Engineer: A tryptophan sits in a loop beside a helical surface rich in charged residues. That is our site on the target, a DUF1878 domain-containing protein from Bacillota.

The target sequence is: MDSREQITRLENEVRELKTTLEELEFRQDLIFHDSPVNRIIYEYKVTKQQYDKVMDLMDQYREKIENNEKVSHGVFEQKIYDLIPQQSGNYHFVEFLAAAFKEENRWEEVFLTLYSDMPKFKNLKERG

The starting antibody Fv is: VH: EVQLVESGGGLVQPGGSLRLSCAASGFTINGRKMNWVRQAPGKGLEWVGQILDKEKLGTTHYAESVKGRFTISRDDSKNSLYLQMNSLKTEDTAVYYCARNSLDTSKGMDYWGQGTTVTVSS VL: DIVMTQTPLSLSVTPGQPASISCKSSQSLYLMDGINLLNWVLQKPGQSPQRLIYEASNRASGVPDRFSGSGSGTDFTLKISRVEAEDVGVYYCMQPLDLITFGQGTKLEIK

Predicted structure:
Amino acid sequence: MDSREQITRLENEVRELKTTLEELEFRQDLIFHDSPVNRIIYEYKVTKQQYDKVMDLMDQYREKIENNEKVSHGVFEQKIYDLIPQQSGNYHFVEFLAAAFKEENRWEEVFLTLYSDMPKFKNLKERG
Amino acid sequence: EVQLVESGGGLVQPGGSLRLSCAASGFTINGRKMNWVRQAPGKGLEWVGQILDKEKLGTTHYAESVKGRFTISRDDSKNSLYLQMNSLKTEDTAVYYCARNSLDTSKGMDYWGQGTTVTVSS
Amino acid sequence: DIVMTQTPLSLSVTPGQPASISCKSSQSLYLMDGINLLNWVLQKPGQSPQRLIYEASNRASGVPDRFSGSGSGTDFTLKISRVEAEDVGVYYCMQPLDLITFGQGTKLEIK
């Protein structure tokens, strides 16, 4: 094996190990800082990278809402499935995650815009 | 209109400290990911660090070159971003820019300040 | 960290002629639905940086349509169909994910 090839292989291994370490630290942090969102992320096996992309998606929807663009929970849910393929089609997961964000007062207007007309979430308007 | 105005730059000796400020107007910083980016004389742009919005719990991230020495913070009541720089080195000499992310973070930084100059020299 | 590599690092162009700048990333910048997380930033002489292109191909507000971005995955290109004197400056590619990284910059000059 060429020394340059061996160095490249080792550099890739170090990068992969660092990524694995970060994921382990992330999962430990979810357990230590128990919260509605963190419980959903842990229980549904969402990775740090997937969680970060979900938060980016929430930011995108906040911008859409600020710009008065129409949004739908069906399209939102499909985007979540695309980001988290291990939960594809699991609408309970998406609803639980969105509700957990709302419970923590994070992206509240996004959740309300997407879900407030659904029967199981109607009492959130009444409390507001 | 959106504006970002950096201040607090100056001449400082190696090992010294300096605090930069970025005053925002035309928008509220607490809903935005905010960045510090620097440019050494005659060199390219180098990201220094970021502070995330409150929805992401105000988490900070730093370039390896400044980690442990620089601290980003914000004061929502003053609509301001700060960069505390400790244990300064000559390689920290640069123009420091404050930059705002779009709400949709996939669209990157949409506004930059004018910059403030930091010179670290004996 | 995602390494961003630009070519060329310097470019001298006759006014009215096209220019092309390449950017390669060490990892795919593809997100979904054709979206690639790649920005182009321009710094004109004596000015602050400004966003030129976002999501690889979308022009920021106020950017002339002679600027176009293309590419996907790890390979991206910025094109100027007809270079004008006001286009002088340094062009950076940038990925806007959790940890931001810039390319080395490409200095565009008029000859």

Analyst: Every structure and outcome here is a computed prediction, without experimental confirmation. Numbering is sequential along each chain, and binder residues are marked heavy or light. Each candidate is built on and compared with the best design so far, the reference.

Engineer: Heavy Lys56, in CDR-H2, rests against target Met55 and Trp107 and forms a salt bridge with Asp59. Does heavy K56T improve binding?

Analyst: No, it is a predicted regression. The candidate has no reliable pose, but threonine presumably lacks both the reach and the charge for those contacts.

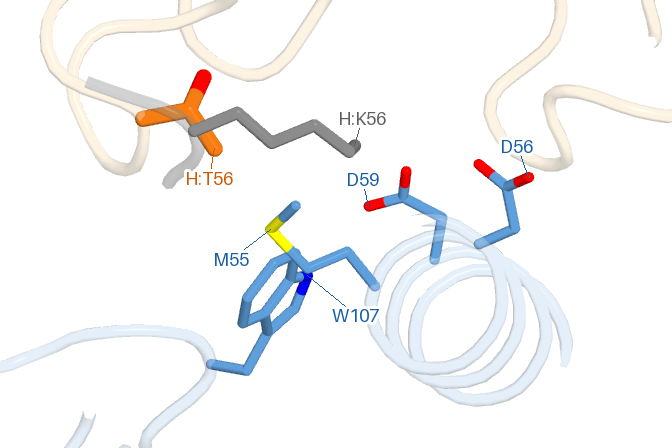
Heavy K56T is overlaid on the reference pose, with the old side chain gray, the new one orange, and target Met55, Asp56, Asp59 and Trp107 blue. Throughout, dashed lines are the polar contacts of just the one model drawn; the discussion ignores those that don't recur across predictions.

Engineer: In the same loop, heavy Asp53 lies near the like charge of target Asp59. Does heavy D53K strengthen or weaken the complex?

Analyst: It is predicted to weaken it. Reversing the charge looks attractive, but the pose is too uncertain for contacts to explain the result.

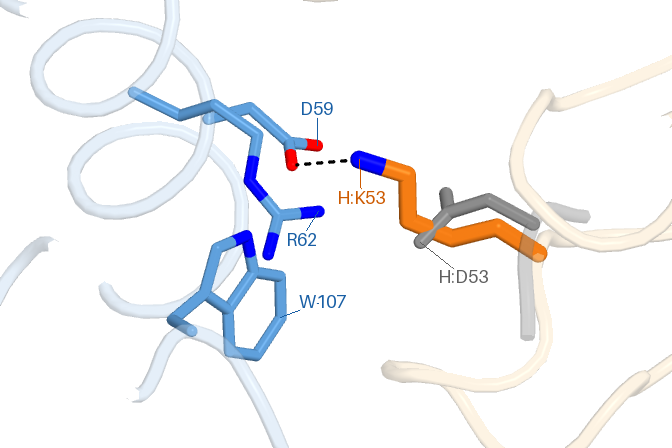
Heavy D53K is shown with target Asp59, Arg62 and Trp107.

Engineer: How does heavy K56E, replacing the lysine that pairs with target Asp59, alter recognition?

Analyst: Predicted recognition worsens, again without a dependable pose. Glutamate may repel target Asp59, and both swaps here suggest that the positive charge matters. The start remains the reference.

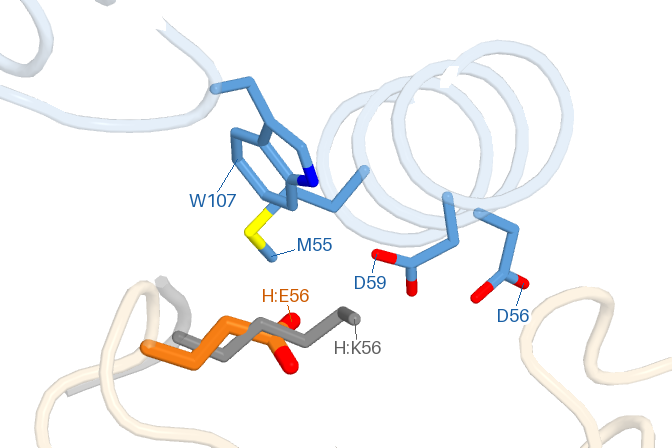
Heavy K56E is overlaid on the reference pose beside target Met55, Asp56, Asp59 and Trp107.

Engineer: Light Leu31, in CDR-L1, leans on target Lys53. Gain, loss or no change from light L31Y?

Analyst: A large predicted gain, making this the reference. Tyrosine keeps that contact and also lies against target Asp56, hydrogen bonding to it. A longer side chain with a polar tip probably suits this charged patch, outweighing a lost hydrogen bond from heavy Glu55 to the target Trp107 backbone.

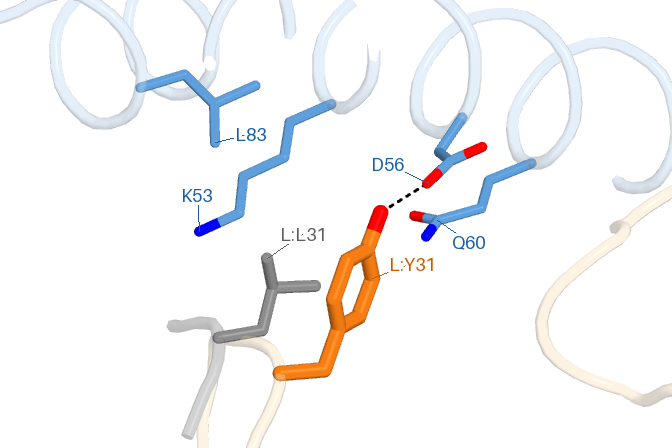
Light L31Y is shown with target Lys53, Asp56, Gln60 and Leu83.

Engineer: In CDR-H3, heavy Leu103 now nestles against target Arg62, Glu63 and Glu66, while heavy Thr105 grazes target Asp56 and Asp59. Is heavy L103D+T105S an improvement?

Analyst: No, a large predicted regression. The serine hydrogen bonds to target Asp56, but the aspartate only brushes target Asp59. Losing leucine's packing and adding an acid among acids may outweigh new contacts elsewhere, though neither swap is isolated.

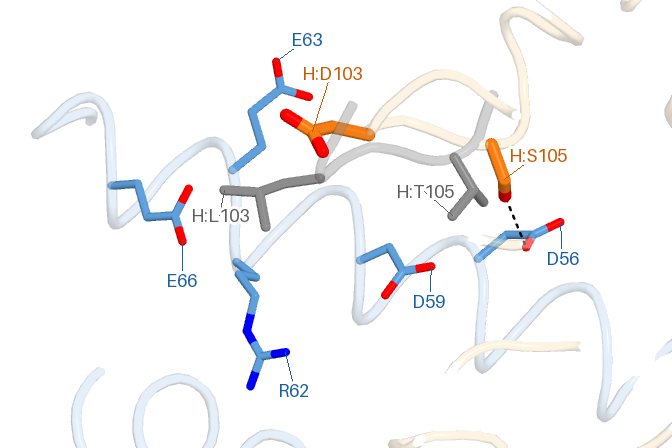
Heavy L103D+T105S is shown with target Asp56, Asp59, Arg62, Glu63 and Glu66.

Engineer: Heavy Glu55, in CDR-H2, forms a salt bridge with target Arg62, contacts Arg106 and Trp107, and hydrogen bonds to Arg106 through its own backbone. Does heavy E55Y strengthen or weaken the complex?

Analyst: It weakens the modelled complex greatly. Tyrosine keeps the backbone bond and lies against target Arg62 and Trp107, but the salt bridge disappears. New hydrogen bonds elsewhere apparently cannot replace that charge pair.

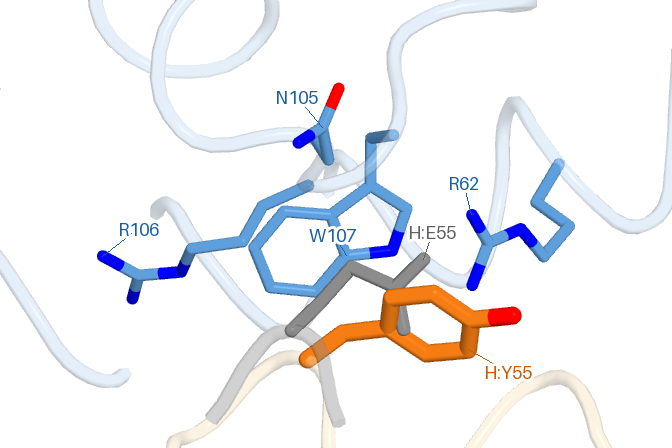
Heavy E55Y is shown with target Arg62, Asn105, Arg106 and Trp107.

Engineer: How does recognition change with heavy L103R, replacing the leucine against target Arg62, Glu63 and Glu66?

Analyst: It is predicted to worsen, so leucine stays. Arginine forms a salt bridge with target Glu66, and polar contacts appear elsewhere, but the packing goes. This position seems to favor a nonpolar group against the carbon stems of those side chains over either charge.

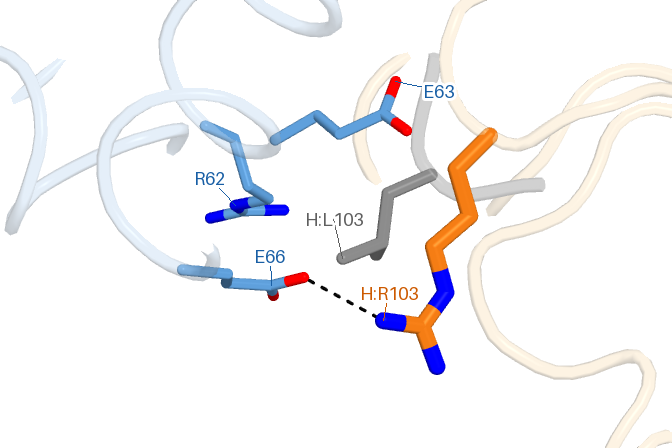
Heavy L103R is shown with target Arg62, Glu63 and Glu66.

Engineer: Heavy Asp104 touches target Gln60 and Glu63, making a backbone hydrogen bond to the latter despite their like charges. Gain, loss or no change from heavy D104Y?

Analyst: Essentially no predicted change, so the reference stands. Tyrosine contacts target Asp59, Gln60 and Glu63 and hydrogen bonds to Glu63. However, heavy Lys107 loses its salt bridge to that glutamate, so gains and losses may cancel.

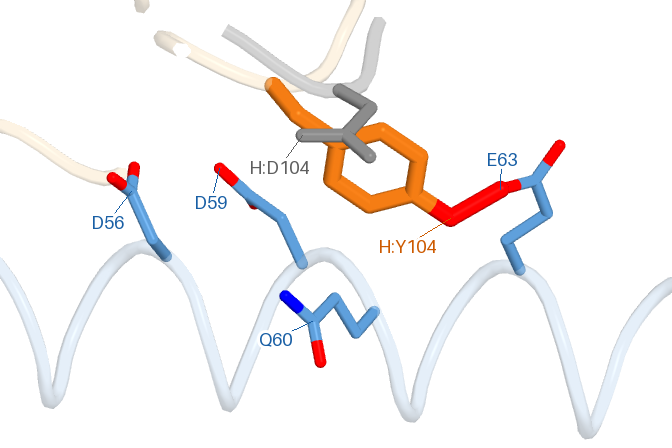
Heavy D104Y is shown with target Asp56, Asp59, Gln60 and Glu63, the reference overlaid on the candidate's pose.

Engineer: Heavy E55D+D104N shortens the acid paired with target Arg62 and neutralises the one beside target Glu63. Does binding improve?

Analyst: Yes, it is predicted to, and both swaps enter the reference. Heavy Asp55 keeps the glutamate's contacts and restores the hydrogen bond to the target Trp107 backbone, while heavy Asn104 touches target Gln60. Heavy Asp53 and Lys56 gain salt bridges to target Arg62 and Asp56 respectively, and heavy Lys54 bonds to the target Asn105 backbone. Closer seating of CDR-H2 and reduced repulsion could both contribute, but their shares cannot be separated.

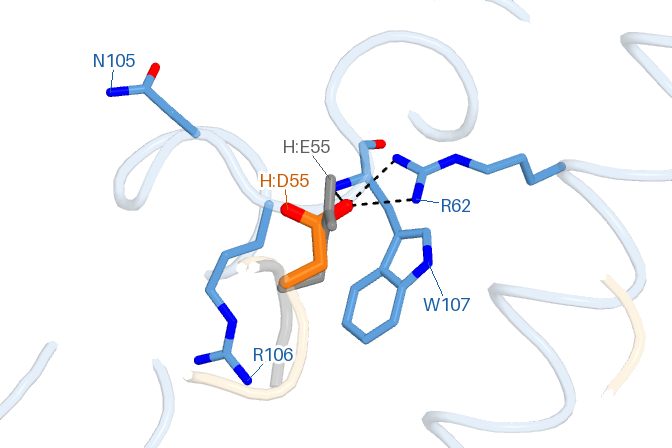
Heavy E55D is shown with target Arg62, Asn105, Arg106 and Trp107.

Engineer: Heavy Leu57, in CDR-H2, rests on target Arg106. Does heavy L57I strengthen or weaken the complex?

Analyst: The prediction is a weaker complex. Isoleucine keeps that contact, but the bonds just gained by heavy Asp53, Lys54 and Lys56 vanish, although others form elsewhere. Branching nearer the backbone may shift the loop.

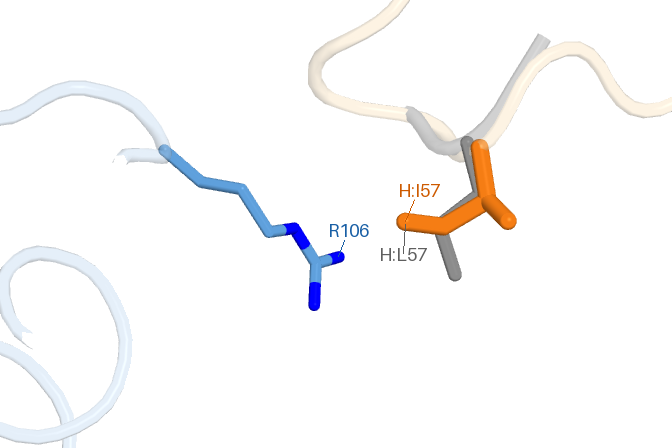
Heavy L57I is shown with target Arg106.

Engineer: Heavy Thr105 currently hydrogen bonds to target Asp56. How does heavy T105P alter recognition?

Analyst: Predicted recognition is about the same, and threonine stays. Proline sits against target Asp56 and Asp59, perhaps making up for the missing bond.

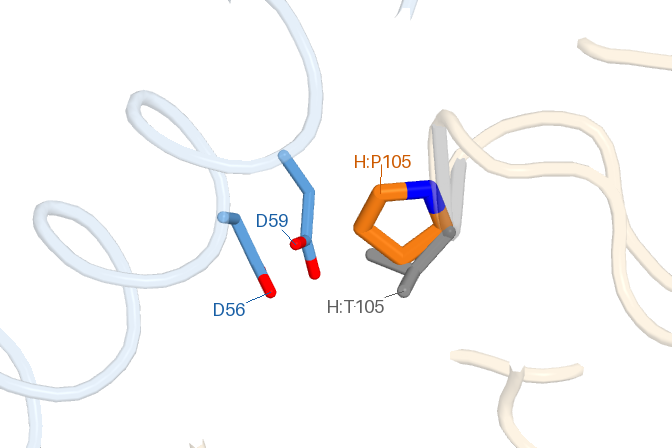
Heavy T105P is shown with target Asp56 and Asp59.

Engineer: Heavy L57Q puts a polar side chain where leucine meets target Arg106. Gain, loss or no change?

Analyst: No appreciable change is predicted, so leucine remains. Glutamine only skims the arginine, suggesting that this contact matters little and that isoleucine's difficulty is its shape.

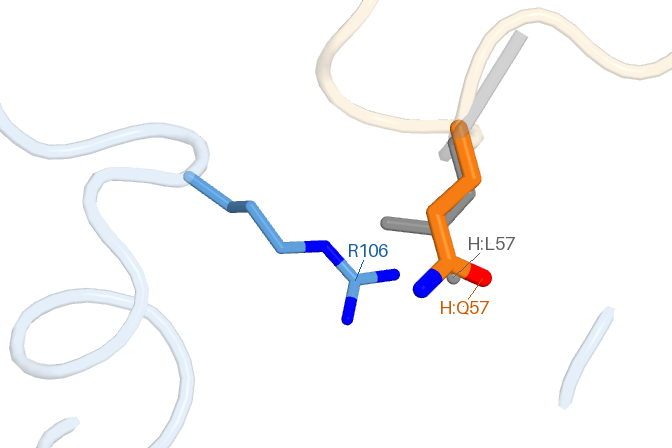
Heavy L57Q is shown with target Arg106.

Engineer: Heavy Asp55 and Lys107 form salt bridges with target Arg62 and Glu63 respectively. Is heavy D55F+K107Y an improvement?

Analyst: No, predicted binding is far worse. Phenylalanine lies against target Arg62 and Trp107 and keeps the backbone bond to Arg106, while tyrosine finds no stable partner. Both salt bridges go, along with several other CDR-H2 bonds. Lost charge pairing is the likely cause, as with heavy E55Y, but neither swap can be blamed alone.

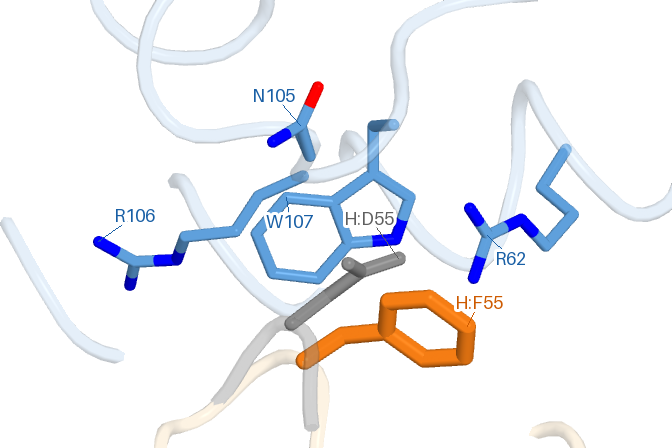
Heavy D55F is shown with target Arg62, Asn105, Arg106 and Trp107.

Engineer: Heavy Asp53 now pairs with target Arg62 but remains near target Asp59. Does heavy D53N strengthen or weaken the complex?

Analyst: It strengthens the modelled complex and becomes the reference. Asparagine hydrogen bonds to target Asp59. Relieving the repulsion seems worth losing the salt bridge and the hydrogen bonds from heavy Lys54 and Thr105. Unlike the earlier lysine, asparagine preserves aspartate's size, which may matter here.

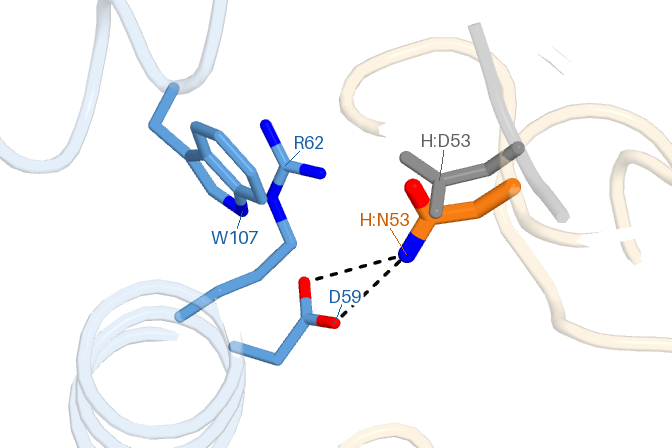
Heavy D53N is shown with target Asp59, Arg62 and Trp107.

Engineer: Which candidate ranks best overall?

Analyst: That one, carrying light L31Y and heavy D53N+E55D+D104N. It is predicted to bind far better than the start, with a confidently modelled interface.

Its sequence is: VH: EVQLVESGGGLVQPGGSLRLSCAASGFTINGRKMNWVRQAPGKGLEWVGQILNKDKLGTTHYAESVKGRFTISRDDSKNSLYLQMNSLKTEDTAVYYCARNSLNTSKGMDYWGQGTTVTVSS VL: DIVMTQTPLSLSVTPGQPASISCKSSQSLYYMDGINLLNWVLQKPGQSPQRLIYEASNRASGVPDRFSGSGSGTDFTLKISRVEAEDVGVYYCMQPLDLITFGQGTKLEIK

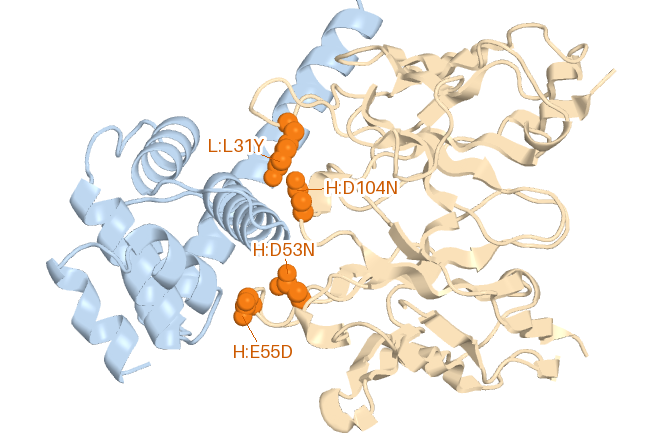
The final complex shows the target in pale blue and the binder in pale orange, with side chains that differ from the start as orange spheres.

Engineer: What does this target want from a binder?

Analyst: In CDR-H2, the predictions favor an acid at heavy 55 for target Arg62, lysine at heavy 56 reaching across target Met55 and Trp107 to Asp56 and Asp59, and a small neutral hydrogen bond donor at heavy 53. Tyrosine at light 31 suits target Lys53 and Asp56. In CDR-H3, they favor leucine at heavy 103. Asparagine at heavy 104 and lysine at heavy 107 suit target Glu63, though that evidence comes from paired swaps.

Heavy 105 tolerates proline and heavy 57 glutamine. The predictions argue against aromatic rings at heavy 55, losing the lysine at heavy 56, lysine at heavy 53, isoleucine at heavy 57, and either charge at heavy 103.